# Side chain swaps in a minibinder for an archaeal RNase P protein

The target is ribonuclease P protein component 3 from Candidatus Bathyarchaeota archaeon, possibly a single domain of it: MHEFVDIGLKPKDKTTLDSMLREVKALGYSAVGTEKTDSNLINVISRTDLYPRNQNELGKQLKKLRKRTEVIVVHCDSKSVARQAARDHRVDMIRFPVDRETKKRLYLDRRQARMMRDTGVGFEVSIRDLLVDDRHLLAERIVAIKKSLDIAIKHGLPVVASSGAEDKYGLRDPHGLASLLNLLGVDYEPAMDMISTNPMSIVSVNREKLKKSYILPGVWVIESE

The starting binder has 63 residues: MSDDDLEEARAILERLDEVLALQSVEGRLVLFPDDGSSPYVIDPGDAEAYRSALEEVVEKYSR

Predicted structure:
């Protein structure tokens, strides 16, 4: 039995988030990932997405945020950022942008995958990237995501899938998300793991660290790992 | 699209053609999870949308 997680909700405001939390619970999810908030409806995992322009900015951003967020995802706009993110144990997952019309599209290559396997950094697929009307754009995104996904799976990386939903209309039930991954060639059980076991493994480790660090309101013990 | 991208697009398209051909012959494709969860039907609209997009790109860039 899977405990389902949509670790990538992207609401623009609190009212939209509240609407999404009701819908995601109704769809059968046990937990969600979004910016830090309180909720009695569902288990909320605090998640921060970083868009560093270079390695130095990434380092500064990670130092500032590790204490206050459970999951850190780095959007890698260059190979140098991607390589650095893969070596930093504070990074939980990376993504490559697919919404750029550029001559140079970044993919997860074999060297990157080996680095991520060694540090345990995961690869995230956002289903929102595939919800576009333009057929040429959709085809380009399918290919880009599939190329990275195949390499991630072949190298045994933690792969996570999420809706990327900005409102309740972007949400999909757990089996619906898994079926979209299955259409990309992911076997069904691994696809289910990408929305359950895999994200929860990341969260469980990070929550245990935060429990040991938290003593009183405003007081934490900082542990090196 | 690069030649490598087109090769990947053709591979995905071949899989989607197989999925859709099986649905038309066998009816709906149903996933039976090992953990006893309810079976799930693959949405033919999603498969057709992906196939249509990839077919258009392959046709455009093939010579």
């Amino acid at each position: 039995m899977h405990e389902f997680v949509d670790i990538g909700l992207k609401p623009k405001d609190k009212t939209t988030l509240d609407s999404m939390l009701r819908e995601v619970k109704a769809l059968g999810y046990s937990a969600v990932g979004t910016e830090k908030t309180d909720s009695n409806l569902i288990n909320v995992i605090s998640r921060t997405d970083l868009y560093p322009r270079n390695q130095n900015e990434l380092g500064k951003q990670l130092k500032k945020l590790r204490k206050r967020t459970e999951v850190i995802v780095v959007h890698c706009d260059s190979k140098s950022v991607a390589r650095q993110a893969a070596r930093d144990h504070r990074v939980d997952m990376i993504r490559f942008p697919v919404d750029r019309e550029t001559k140079k599209r970044l993919y997860l290559d074999r060297r990157q995958a080996r680095m991520m396997r060694d540090t345990g950094v995961g690869f995230e697929v956002s289903i929102r990237d595939l919800l576009v009307d333009d057929r040429h754009l959709l085809a380009e995104r399918i290919v880009a995501i599939k190329k990275s996904l195949d390499i991630a799976i072949k190298h045994g990386l933690p792969v996570v899938a999420s809706s990327g939903a900005e409102d309740k209309y972007g949400l999909r039930d757990p089996h619906g998300l898994a079926s979209l991954l299955n259409l990309l060639g992911v076997d069904y059980e691994p696809a289910m793991d990408m929305i359950s076991t895999n994200p929860m493994s990341i969260v469980s480790v990070n929550r245990e660290k935060l429990k040991k660090s938290y003593i009183l309101p405003g007081v934490w013990v900082i542990e090196s790992e | 699209m690069s030649d490598d991208d087109l090769e990947e697009a053709r591979a995905i398209l071949e899989r989607l053609d197989e999925v859709l051909a099986l649905q038309s012959v066998e009816g709906r494709l149903v996933l039976f999870p090992d953990d006893g969860s309810s079976p799930y039907v693959i949405d033919p609209g999603d498969a057709e949308a992906y196939r249509s997009a990839l077919e258009e790109v392959v046709e455009k860039y093939s010579r």

The site is mostly helical. Target residues L138, A139, I142, V143, L180, L183 and L184 form a nonpolar surface, bordered by the positive charges of R135, K146, K147 and R172. The binder covers it with two helices and a strand.

Nothing here was measured: every structure and outcome comes from a predictive model. Each mutant is built on, and compared with, the best design so far, called the reference. Swaps always refer to binder residues.

## The central patch and its rim

Y50W is predicted to be helpful. In the binder's second helix, Y50 lies against target L138, I142, L183 and L184. Tryptophan keeps those neighbors, reaches L130 and L180 too, and hydrogen bonds to the L130 backbone. Its larger ring probably fills the hollow better while placing an NH where it can be paired. This mutant becomes the reference.

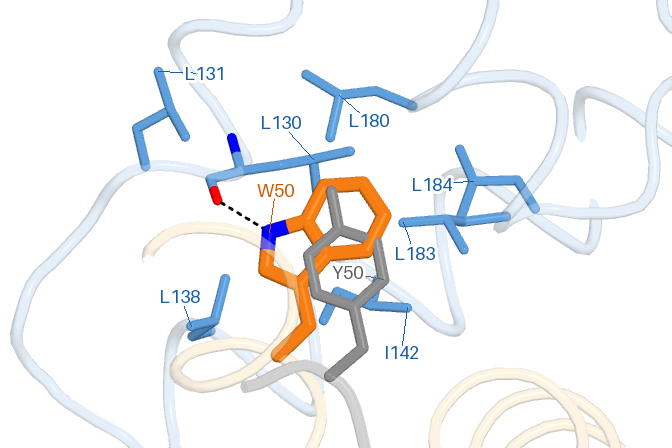
Y50W among target L130, L138, I142, L180, L183 and L184, with the old side chain gray, the new one orange and target residues blue. Throughout, dashed lines are the polar contacts of just the one model drawn; the discussion ignores those that don't recur across predictions.

With I12D+W50V, predicted affinity decreases sharply, and the model cannot place the binder with confidence. Aspartate puts a charge where the first helix's I12 met target I142 and K146, and valine is too short to span the tryptophan's pocket. Either could be responsible.

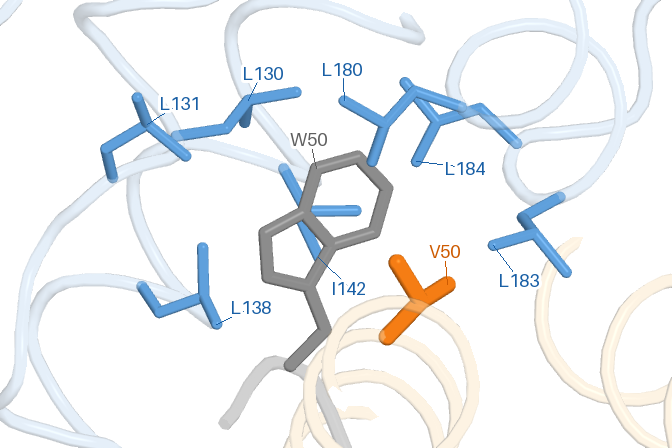
W50V in the pocket lined by target L130, L138, I142, L180, L183 and L184.

L31D+E56Q is favored by the calculation. L31, on the binder's first strand, only grazed target N182, and aspartate finds no lasting partner. In the second helix, glutamine gives up E56's salt bridge to target R135. These contacts do not explain the gain, but both swaps enter the reference.

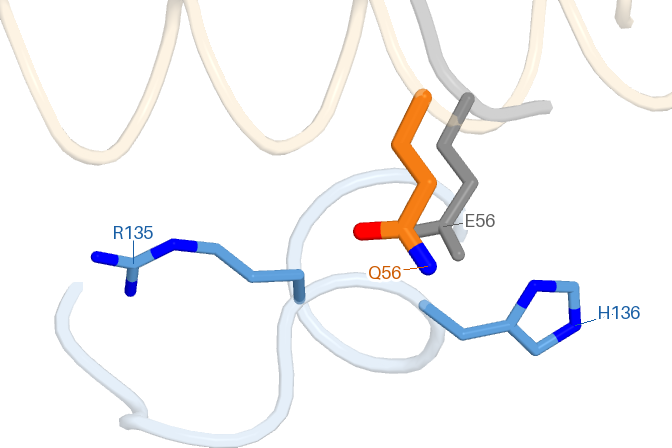
E56Q beside target R135 and H136.

P33E+W50A is expected to be a much weaker binder, with no reliable docked arrangement. The loop residue P33 had no steady hold on the target, whereas alanine removes the whole ring that lay between target L130 and L183. An emptied pocket is the likelier cause, though changing the proline could also disturb the fold.

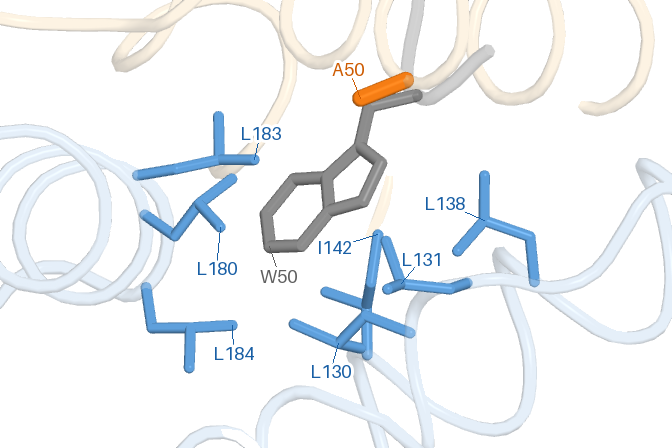
W50A with target L130, L138, I142, L180, L183 and L184.

## Along the two helices

I12R+R15A is computed to be strongly unfavorable, leaving the binder's position uncertain. Both residues are in the first helix, where I12 rested on target I142 and K146, and R15 hydrogen bonded to N182 and leaned on L183. The new arginine may be repelled by K146, while alanine offers L183 little surface.

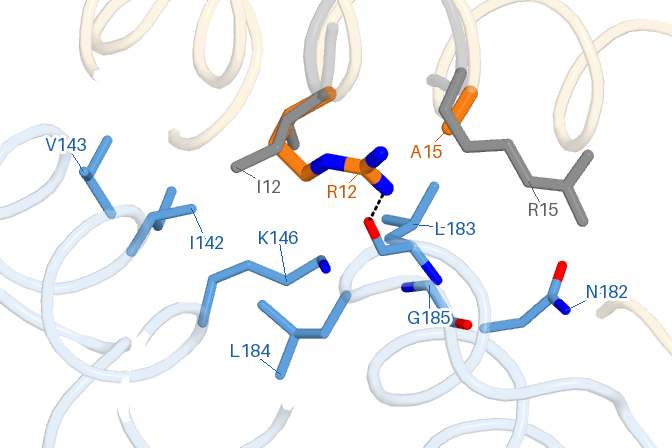
I12R+R15A near target I142, V143, K146, N182 and L183.

The calculation heavily disfavors R15S+L16Y and finds no convincing placement. Both original side chains touched target L183. Serine probably falls short of it, and tyrosine may be too bulky for the space leucine occupied.

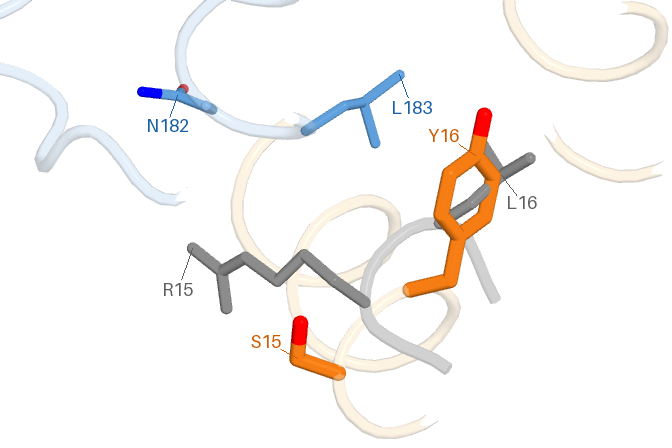
R15S+L16Y next to target N182 and L183.

Predicted affinity drops steeply for W50A+V57F, and no dependable complex emerges. Besides vacating the tryptophan's pocket, this puts a large ring where the second helix's V57 sat against target A139. Both mutants carrying W50A fare badly, which casts suspicion on it without clearing the phenylalanine.

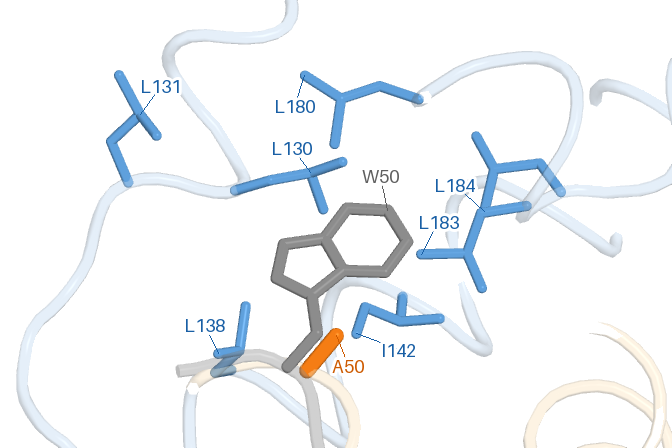
W50A surrounded by target L130, L138, I142, L180, L183 and L184.

A53R is predicted to be very harmful by itself, and the model no longer settles on a binding mode. A53 nestles against target R135, L138 and A139. Such a close approach between helices probably leaves no room for arginine, whose charge would also lie near R135.

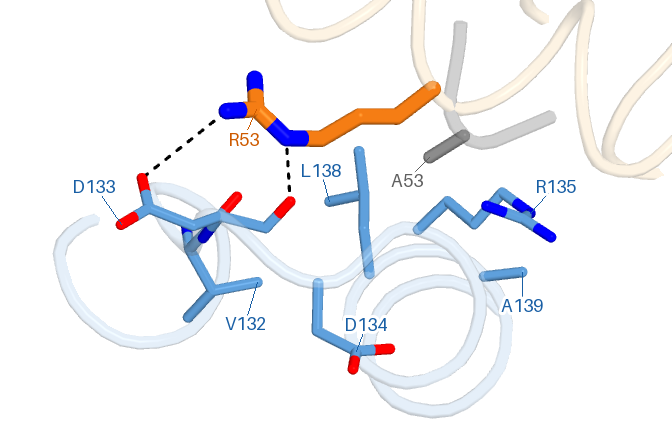
A53R facing target R135, L138 and A139.

For I12V+L16Y, the calculation expects a far weaker binder and cannot dock it reliably. Valine trims a carbon from the side chain on target I142 and K146, and tyrosine enlarges the one on L183. L16Y has now appeared in two poor mutants, which suggests crowding, although it never appears alone.

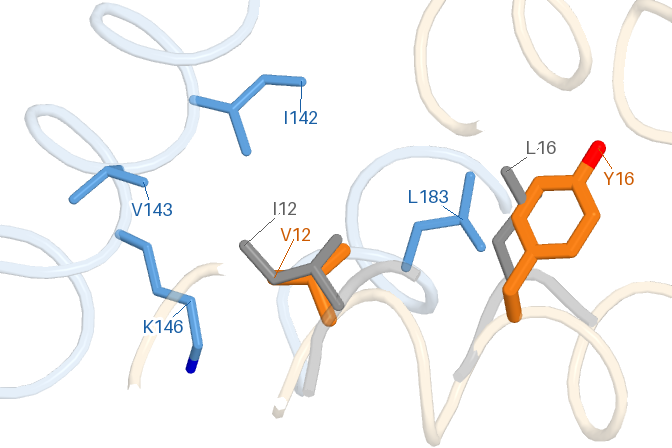
I12V+L16Y against target I142, V143, K146 and L183.

A49I+A53P is computed to be highly unfavorable. In the second helix, A49 only brushed target R135 and L138, and isoleucine gains a contact with L131. Proline keeps A53's contacts with L138 and A139 but loses R135. Meanwhile binder W50 leaves L138 and I12 leaves I142. Proline lacks the backbone NH a helix needs, so distortion may outweigh the added packing.

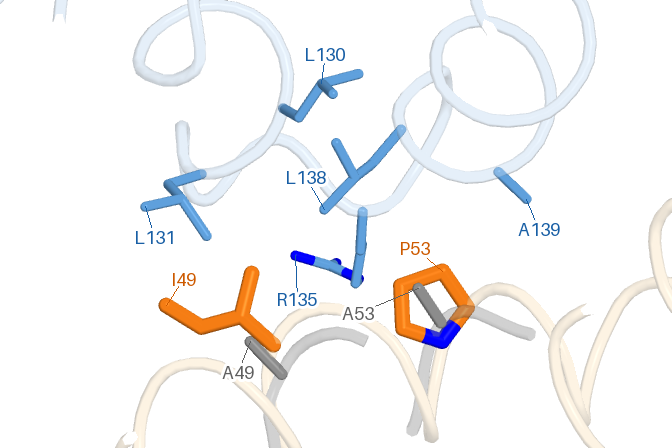
A49I+A53P with target L130, L131, R135, L138 and A139.

R15F+I42L lowers predicted affinity by a wide margin. Phenylalanine lies against target N182 and L183 but cannot make arginine's hydrogen bond. On the binder's second strand, leucine touches S179 and L183 just as isoleucine did. The lost bond or leucine's weaker preference for strands may contribute, but the contacts hardly account for so large a drop.

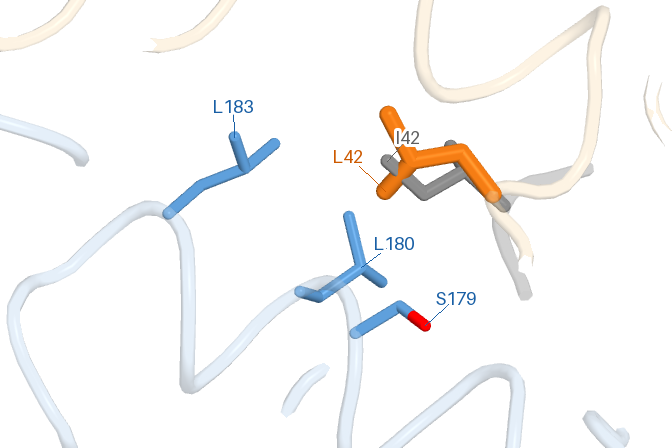
I42L beside target S179, L180 and L183.

R15E+A49G is strongly disfavored by the calculation. Glutamate abandons target N182 and L183 for a salt bridge with K146, while binder E8 loses its own bridge to that lysine, so the new pair looks like an exchange. Glycine barely reaches L138 and may loosen the second helix, where W50 loses its hydrogen bond to target L130.

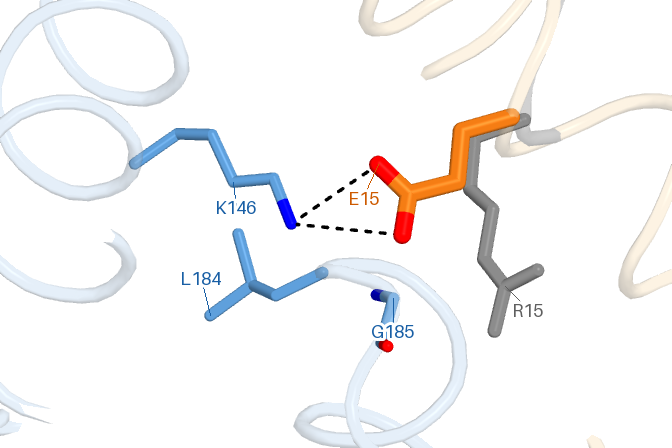
R15E with target K146, L184 and G185, the old binder overlaid on the new pose.

L29V+Y61N is predicted to be harmless, with no clear benefit either. L29, on the first strand, has no steady target contact, and neither does valine. Near the binder's end, asparagine gives up Y61's faint touch on target H136. Binder D43 picks up a contact with R172, but little changes overall and the reference stays.

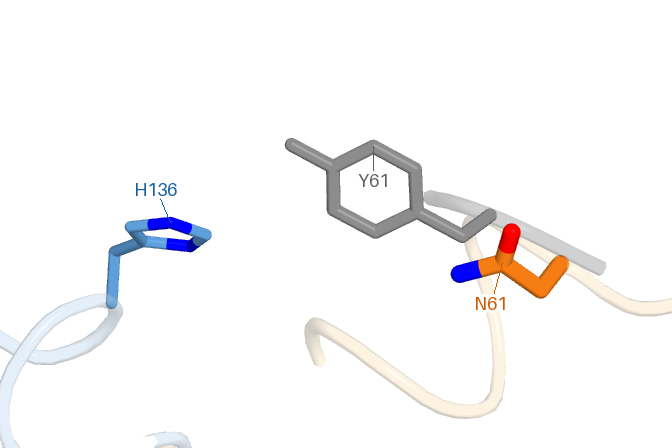
Y61N near target H136.

L54R on its own is expected to be a much weaker binder, and its placement becomes unreliable. L54, in the second helix, rests on target I142. Arginine would bring a charge onto this nonpolar surface, probably with nothing to compensate for it.

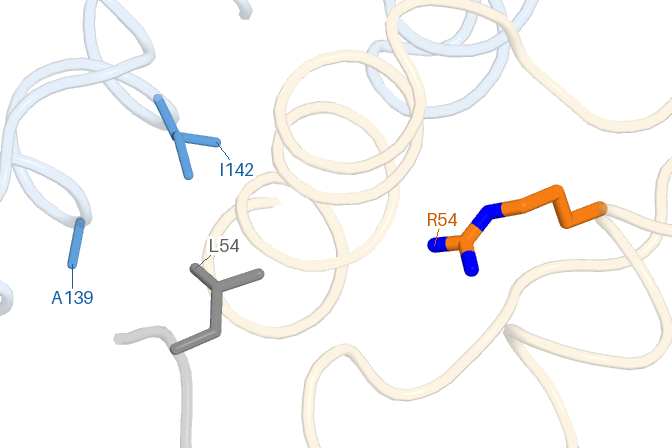
L54R with target A139 and I142, the mutant overlaid on the earlier design's pose.

## Loop, strand and surrounding contacts

With S38P+S52D, predicted affinity increases. S38, in the loop before the second strand, had no steady partner, whereas proline packs against target Y188 and may stiffen the loop. Aspartate, like the serine before it, only skims R135, though its charge suits that neighbor.

Elsewhere, binder R28 forms a salt bridge with target D173, Y40 hydrogen bonds to N182 and V41 meets H175, while I12 and V19 lose contact with I142 and L183, respectively. The binder seems to settle toward its strand side. Neither swap can take sole credit, and both join the reference.

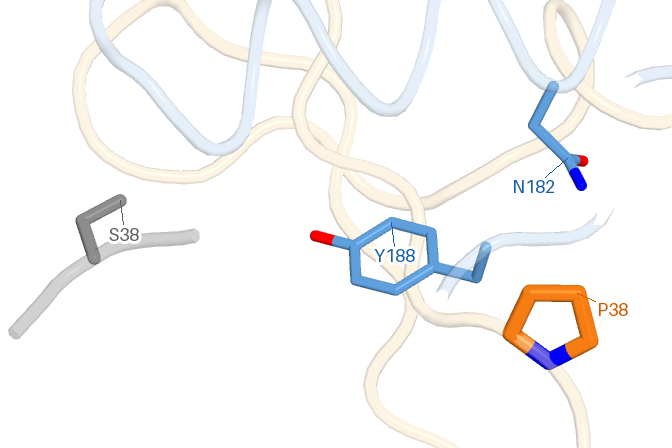
S38P with target N182 and Y188, the old binder overlaid on the new pose.

R15M+Q56E is computed to be favorable. Methionine loses arginine's hydrogen bonds to target N182 and the L183 backbone but still packs on L183, so those bonds appear dispensable here. Position 56 returns to its original glutamate and stays against target R135, now with a complementary charge. Either change could supply the gain, and the pair is carried forward.

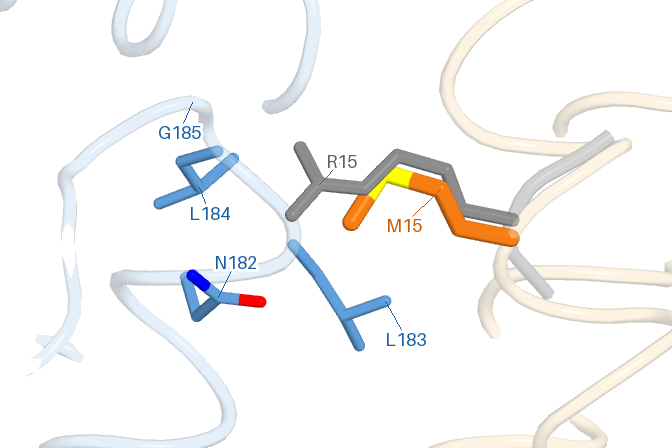
R15M alongside target N182, L183, L184 and G185.

D4W+A9W is predicted to be severely harmful. Early in the first helix, W4 gives up aspartate's salt bridge to target K147 and finds no replacement. A9 scarcely touched V143, while W9 presses on I142, V143 and K146. Binder D5 also loses V143 and K147, suggesting that the added bulk displaces this end of the helix, despite new contacts elsewhere.

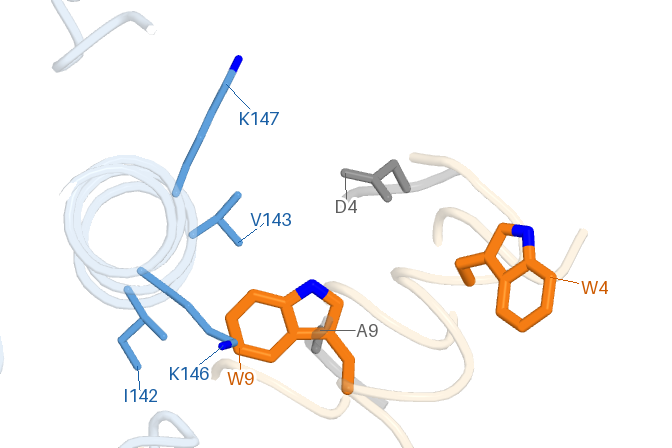
D4W+A9W near target I142, V143, K146 and K147.

P38S+W50Y sends predicted affinity far down. Both swaps restore starting residues. Serine still touches target Y188 but loses the contact proline had with N182. Tyrosine keeps L138, I142 and L183 but loses L130, including the hydrogen bond, along with L180 and L184. Binder M15 and L16 also come off L183. This agrees with the earlier gain from Y50W alone, though the loop change may share the blame.

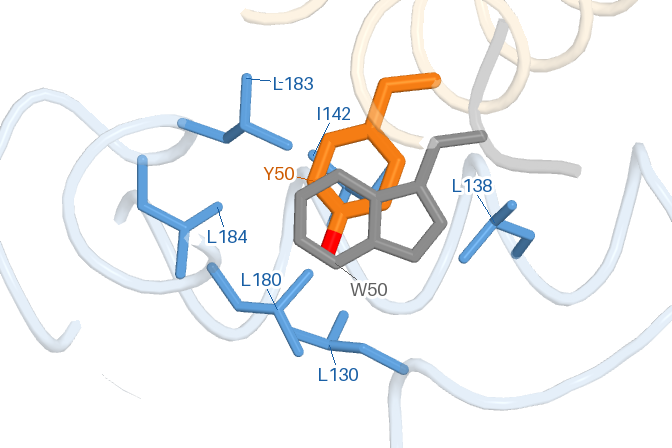
W50Y among target L130, L138, I142, L180, L183 and L184.

## What the target wants

The best design is the reference reached with R15M+Q56E. It differs from the start by R15M+L31D+S38P+Y50W+S52D, and is expected to be a much stronger binder, with a confidently modelled interface.

Its sequence is: MSDDDLEEARAILEMLDEVLALQSVEGRLVDFPDDGSPPYVIDPGDAEAWRDALEEVVEKYSR

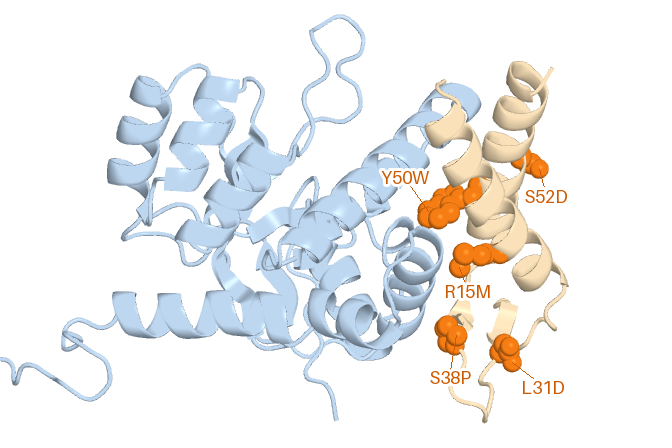
The final complex, with the target pale blue, the binder pale orange and side chains that differ from the start as orange spheres.

Above all, the predictions favor tryptophan at binder position 50, filling the pocket formed by target L130, L138, I142, L180, L183 and L184 and hydrogen bonding to the L130 backbone. Beside it, they favor a small alanine at 53 and a nonpolar leucine at 54. These three positions have the clearest evidence, because each was changed alone.

Paired swaps give more tentative support to medium-sized nonpolar side chains in the first helix, with I12 against target K146, and M15 and L16 against L183. They also favor P38 on target Y188, leading into a strand whose Y40, V41 and I42 cover H175, S179, N182 and L183.

At the rim, the best model pairs opposite charges. Binder D4 and D5 meet target K147, E8 meets K146, D46 meets R172, D52 and E56 lie against R135, and R28 meets D173. Not every bridge seems essential, since one improved mutant gave one up. Positions 29, 31 and 61 contribute little direct contact and tolerate the swaps tried.

The predictions argue against shrinking residue 50 or placing arginine at 53 or 54. Less directly, they discourage charges at 12, proline or glycine in the middle of the second helix, and large aromatic rings along the first helix's contact face.